The target was a DUF1905 domain-containing protein from Nocardioides, possibly one domain of it: MESAAAGGEPDGGGTWEFEAEPWPYETGSWVFVTLPEDVDEEVRLLSGPRRGFGSVRVEVSCGSSTWSTSVFPSADGFVLPLKAAVRRAELLEVGSPARFTLRLL

The starting design was an 84-residue minibinder: GEEDEDELTEDEEILFDVALLLRKYENGDREEAIKMYKENYSEEDQKKFKKVVRKMLKGGKYSDLEEVFPGALEILEELLEELE

The two are predicted to dock like this:
Amino acid sequence: MESAAAGGEPDGGGTWEFEAEPWPYETGSWVFVTLPEDVDEEVRLLSGPRRGFGSVRVEVSCGSSTWSTSVFPSADGFVLPLKAAVRRAELLEVGSPARFTLRLL
Amino acid sequence: GEEDEDELTEDEEILFDVALLLRKYENGDREEAIKMYKENYSEEDQKKFKKVVRKMLKGGKYSDLEEVFPGALEILEELLEELE
């Protein structure tokens, strides 16, 4: 309880705000953000049932958009895919940090 | 909406799971990979998983997997036989 709350308290039982830069997945059309290390660790500790091979269902907000999706494990931590509709609506661009709110479902 | 454009489609979510499964399977933990698949997927989700894998084997638009994981299609064939 104590260490995770220093600077920002979890809201609503597993909610985090963070800033991250979208990055493209190799030569494919997918764009992701990587959860910061502290958020990634707390998601691992607090998440409920996993789907598939370790994905976690989340609700994400960015700007005026709120949607449900999954975050997926990777070598660098959980990654959050950003579909083209959200990127267009919120003007998300590769290399430009954006602010996200993530809530465990 | 009926098809939420902001959410991953079922096929897209399964694509990422296939990649994770293949890494586990190739690392020599085949029995554990199959166990995780059966434990983590409902019967409905298993059907959807196999459908996506079959689309990959037919050379659909998921060919990006071969760039990330060379030899993935051959391993997928072995995997699908074990899941059947």

The site lay across several target strands bearing Trp30, Phe32, Trp67 and Phe72. Around them were a loop holding Trp23 and Tyr25, a loop running from Arg50 through Phe53, and a helix carrying Ala85, Val86 and Ala89. All structures and binding effects here were computed, and only experiments could confirm them. Each round was compared with the parent sequence, the best design up to that point.

Round 1 made the change D6F in the binder's first helix. The starting design could not be placed reliably on the target, so Asp6 had no known partners. The change was predicted to be beneficial and was carried forward. Phe6 lay against the target's Ser65, Trp67, Ala85, Val86 and Ala89. This mostly nonpolar patch probably suited an aromatic ring better than a carboxylate, which is costly to strip of water.

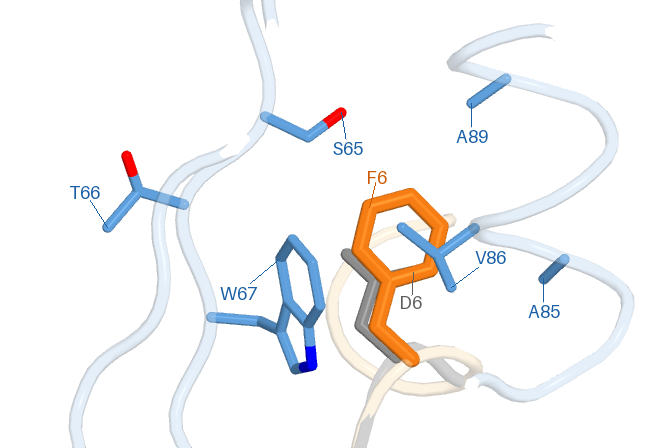
D6F beside target Trp67, Ala85, Val86 and Ala89, with the old side chain gray, the new one orange and target residues blue. Each close-up shows one of several predicted models, with close polar atoms joined by dashes; the text counts only contacts that most of the models share.

Round 2 tried F6I/E7D/L21F/V68Y. Besides the Phe6 patch, this involved Glu7, which touched target Ser68 and made a backbone hydrogen bond to Lys83, and Leu21 and Val68, which met target Phe53 and Tyr25, respectively. The set was predicted to be deleterious. The binder shifted, Ile6, Asp7 and Phe21 had no lasting partners, and Tyr68 moved to target Pro81, Leu82 and Lys83. Losing the Phe6 ring may have mattered, but no change was isolated.

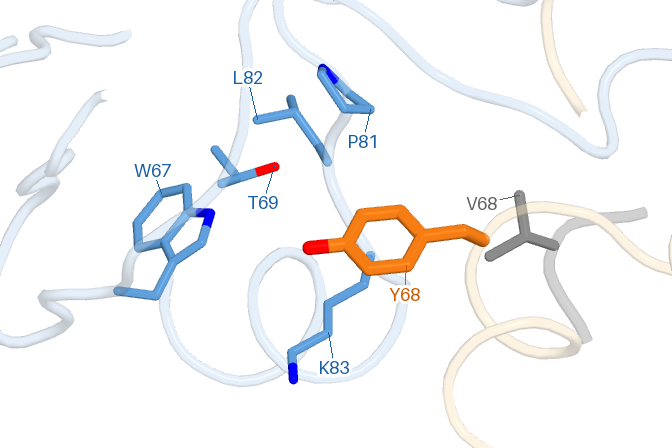
V68Y near target Pro81, Leu82 and Lys83, with the earlier binder laid onto the new pose.

Round 3 introduced A19G/D45G in the second and fourth helices, where neither old residue consistently touched the target. Predicted to be beneficial, the pair entered the parent sequence. Neither glycine made a steady contact, so the contacts left the gain unexplained.

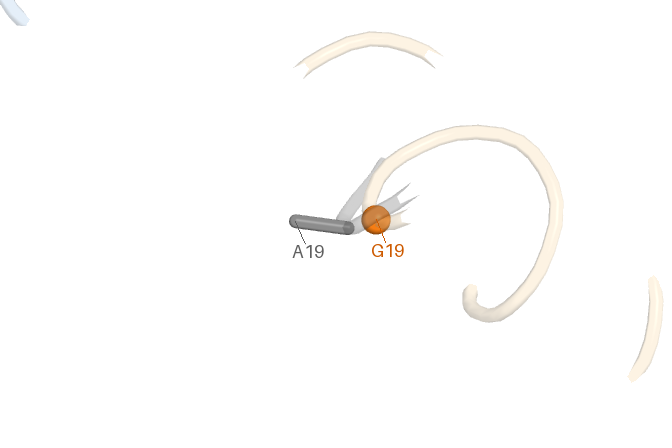
A19G, with no target residue near enough to draw.

Round 4 combined L15I/F16L/M36R/E67V. The binder's Phe16 had nestled among target Trp30, Phe32, Phe72 and Pro81, and Met36 against Phe53, while Leu15 and Glu67 only grazed Trp30 and Thr27, respectively. The combination was predicted to be deleterious. Leu16 kept only Trp30 and Phe72, the other new residues kept their partners, and binder Asp17 lost a hydrogen bond to the Phe53 backbone. Thinner packing in this pose was one possible cause.

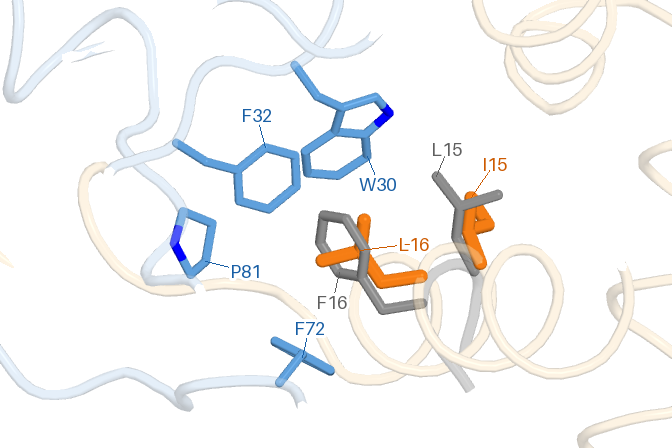
F16L and L15I with target Trp30, Phe32, Phe72 and Pro81.

Round 5 tested F6R, replacing the ring that covered the patch around target Trp67 and Val86. The prediction was strongly deleterious. Arg6 still reached those two residues but not Ser65, Ala85 or Ala89. Like aspartate, arginine brought a charge, which probably fitted this nonpolar surface poorly.

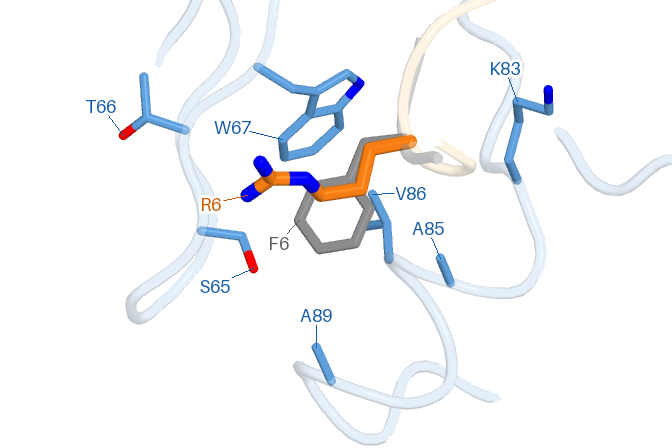
F6R with target Ser65, Trp67, Ala85, Val86 and Ala89.

Round 6 made V68A in the fifth helix, where the valine rested on target Tyr25. The change was predicted to be neutral, and the parent sequence stayed. Ala68 merely brushed target Tyr25 and Glu26, suggesting that the valine's extra bulk contributed little at this stage.

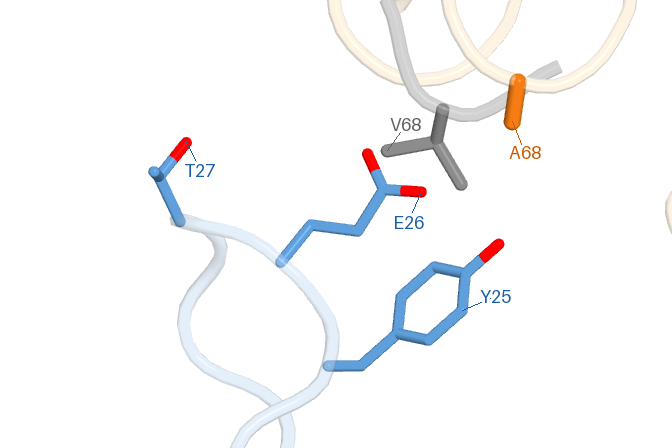
V68A near target Tyr25, Glu26 and Thr27.

Round 7 reversed a charge with E26R, at a second-helix glutamate with no regular target partner. This was predicted to be beneficial and was kept. Arg26 had no steady contact either. A longer-range electrostatic effect was conceivable, but the contacts offered no explanation.

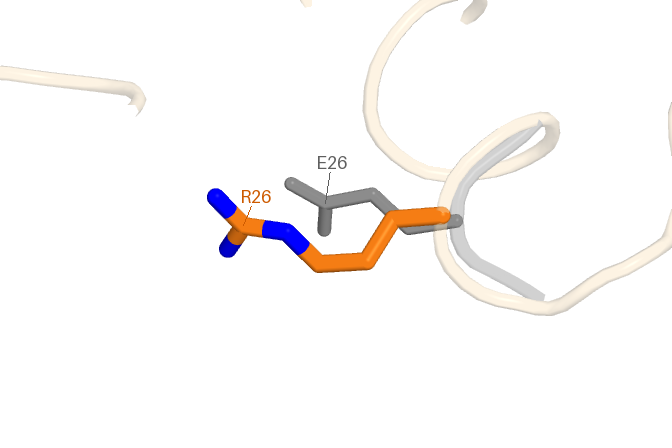
E26R, with no target residue within drawing range.

Round 8 paired E13N/F49R. The binder's Glu13 had formed a salt bridge with target Arg57 and a hydrogen bond with Ser70, while Phe49 leaned on target Phe53. The pair was predicted to be severely deleterious, and the binder no longer had a reliable placement. Asparagine could not supply the negative charge, and arginine put a charge where two rings had met. Either could have been responsible.

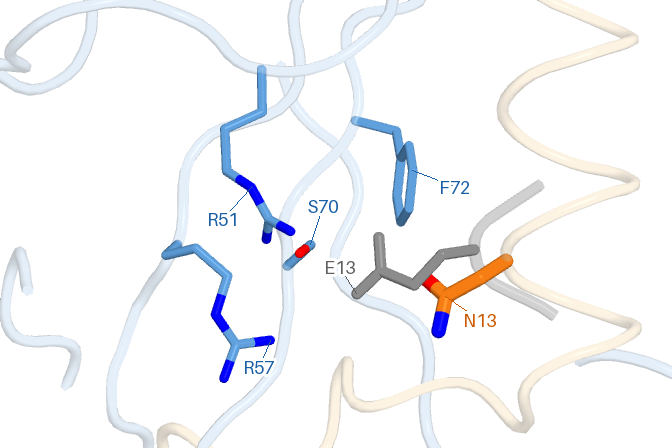
E13N near target Arg51, Arg57, Ser70 and Phe72, with the variant laid onto the earlier pose.

Round 9 brought in F16V/K24I/M36F/S42T. Phe16 had occupied the target's Trp30, Phe32, Phe72 and Pro81 cluster, Lys24 and Met36 had both touched Phe53, and Ser42 had no stable partner. Together they were predicted to be beneficial and formed the new parent sequence. The pose shifted: Val16 met target Phe32 and Phe72, Ile24 met Ala75, Phe36 lay on Pro73 and Ser74, and Thr42 hydrogen-bonded to the Gly52 backbone. Binder Ile14 now reached Phe53, and Leu15 settled on Trp30. The gain seemed to come from the rearrangement as a whole, which showed that position 16 did not always need a ring.

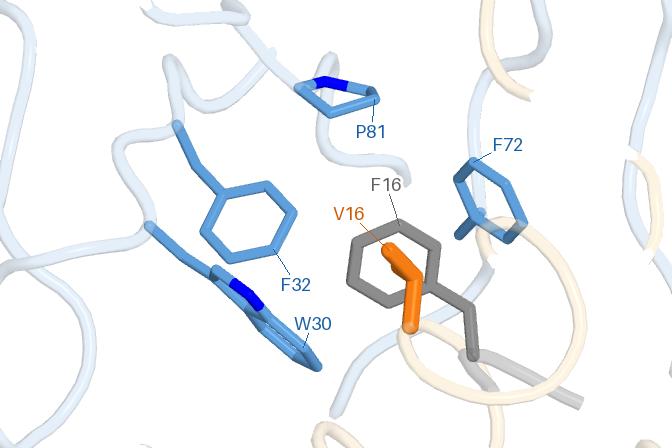
F16V with target Trp30, Phe32, Phe72 and Pro81.

Round 10 examined L20H, at a second-helix leucine lying against target Phe32, Phe72 and Val79. The computed effect was deleterious. His20 kept Phe32 and Val79 and added Trp23, Tyr25 and Ser74, but left Phe72. The salt bridge from binder Glu13 to target Arg57 also disappeared. A polar ring probably suited this hydrophobic surface less well, even though it touched more residues.

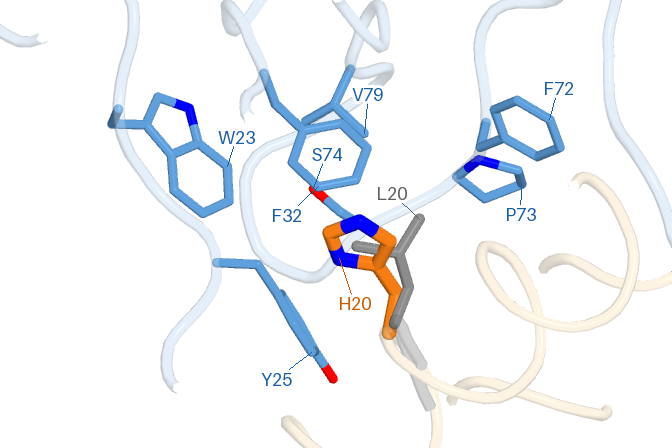
L20H among target Trp23, Tyr25, Phe32, Phe72, Ser74 and Val79.

Round 11 applied I14A to a side chain resting on target Phe53. It was predicted to be neutral and was not adopted. Ala14 scarcely reached the ring, while binder Thr42 picked up target Arg50 and Arg51. Either the isoleucine contributed little or the new contacts compensated.

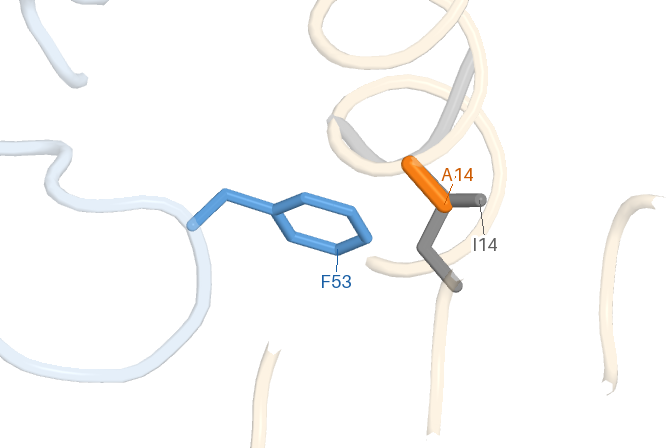
I14A beside target Phe53.

Round 12 tried D4E/E7V/E12R/R23K. Asp4 had no steady partner, Glu7 engaged target Ser68 and Lys83, Glu12 formed a salt bridge with Lys83, and Arg23 lay along Trp23 and Tyr25. A large deleterious effect was predicted. Lys23 kept those aromatic partners, but Val7 lost its contacts, and Glu4 and Arg12 only skimmed Lys83 and Trp30, respectively. Binder Phe6 also came away from Trp67, Ala85 and Val86. Reversing the charge opposite Lys83 may have loosened this end of the binder, though the changes were not separated.

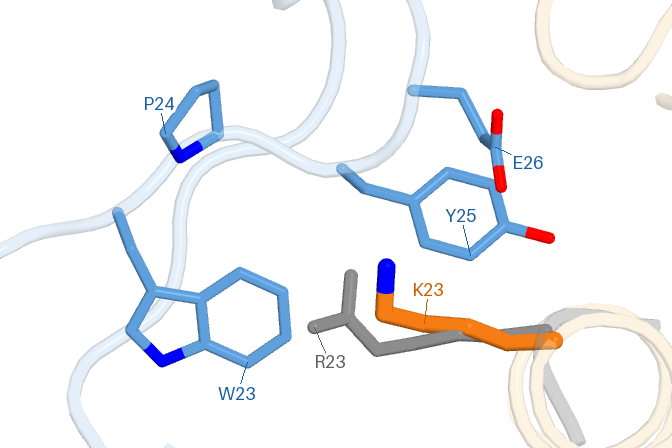
R23K with target Trp23, Pro24, Tyr25 and Glu26.

Round 13 made K48P in the fourth helix, where the lysine lay against target Phe53. It was predicted to be strongly deleterious. Pro48 made no lasting contact, and binder Pro70 lost target Thr27. Proline lacks the amide hydrogen used in helical hydrogen bonds, so it may have distorted the helix as well as removing the contact.

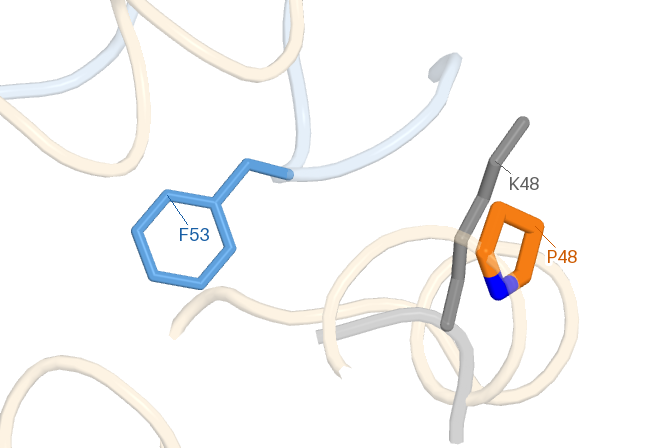
K48P near target Phe53.

Round 14 tested P70M, at a binder loop residue touching target Thr27. The prediction was markedly deleterious. Met70 found no steady partner, binder Val68 lost Trp30 and its backbone hydrogen bond to Thr27, and binder Phe69 traded Tyr25 for Trp30. The rigid proline had probably held the loop in a shape that fitted the target.

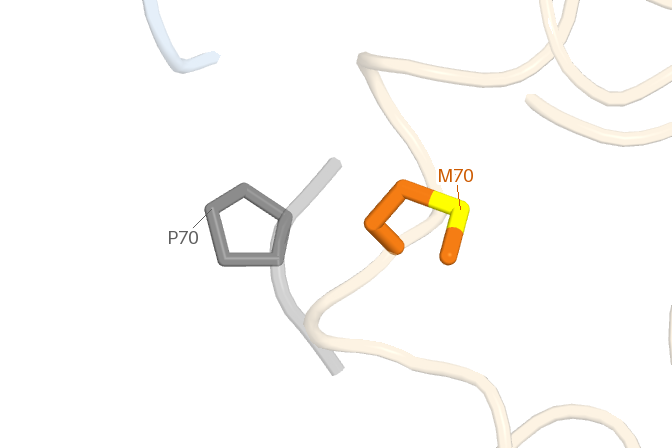
P70M, with the earlier binder laid onto the new pose and no target residue close enough to draw.

Round 15 introduced D17A in the second helix, where the aspartate touched target Phe53 and Phe72. The change was predicted to be beneficial and joined the parent sequence. Ala17 kept both partners, and binder Asn40 gained a backbone hydrogen bond with target Gly54, although Phe49 left Phe53. Removing a charge from between two aromatic rings was the likely advantage, perhaps helped by alanine's preference for helices.

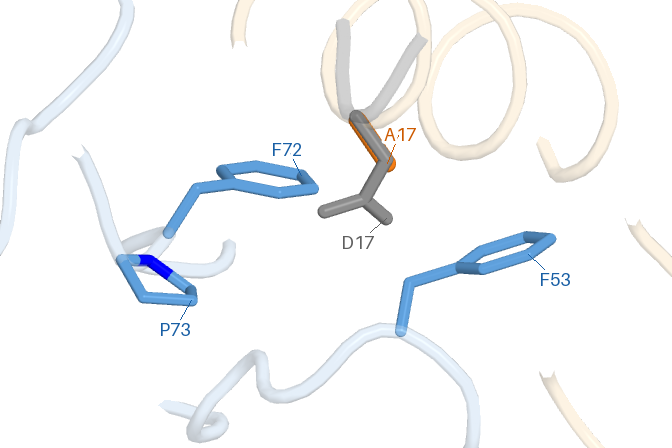
D17A with target Phe53, Phe72 and Pro73.

Round 16 combined E7L/I14W/F36N/V68I. Glu7 had engaged target Ser68 and Lys83, Ile14 touched Phe53, Phe36 covered Pro73 and Ser74, and Val68 met Tyr25, Thr27 and Trp30. The set was predicted to be deleterious. Leu7, Trp14 and Ile68 kept the same partners, but Asn36 only brushed Ser74, and binder Phe6 lost Ser65. Uncovering Pro73 was a plausible cause, though it was not tested alone.

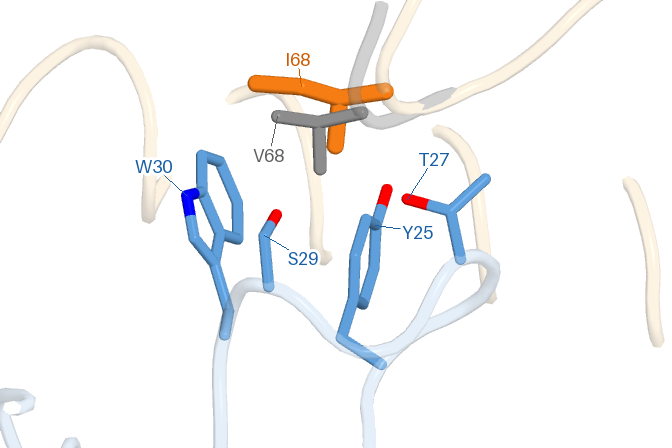
V68I with target Tyr25, Thr27, Ser29 and Trp30.

The best design was the one from round 15, carrying D6F/F16V/D17A/A19G/K24I/E26R/M36F/S42T/D45G. It had a confidently modelled interface and was predicted to be a large improvement on the start. In it, two changes that first lacked partners had found them: the Gly19 backbone hydrogen-bonded to target Tyr25, and Arg26 formed a salt bridge with target Glu26.

Its sequence was: GEEDEFELTEDEEILVAVGLLLRIYRNGDREEAIKFYKENYTEEGQKKFKKVVRKMLKGGKYSDLEEVFPGALEILEELLEELE

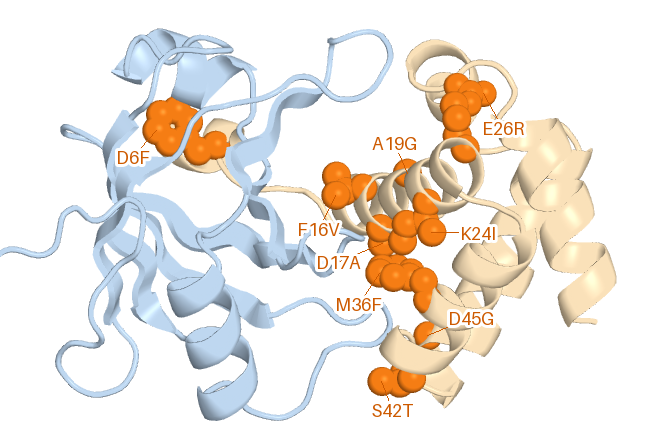
The final complex, with the target pale blue, the binder pale orange and side chains that differ from the start as orange spheres.

Overall, the predictions favored a phenylalanine at binder position 6 over the target's Trp67 and Val86 patch. They also favored a nonpolar face on the second helix, with leucine at 20 against Phe32, Phe72 and Val79, and a small uncharged residue at 17 between Phe53 and Phe72. Lys48 beside target Phe53 and the rigid Pro70 beside Thr27 were both worth keeping. Evidence from combined changes, which was less certain, supported acids at 12 and 13 facing target Lys83 and Arg57, and the grouping of Val16, Ile24, Phe36 and Thr42. Positions 14 and 68 each tolerated alanine when tested. The predictions argued against charge at 6 or 17, a polar ring at 20, proline at 48 in the fourth helix, and a flexible replacement for Pro70.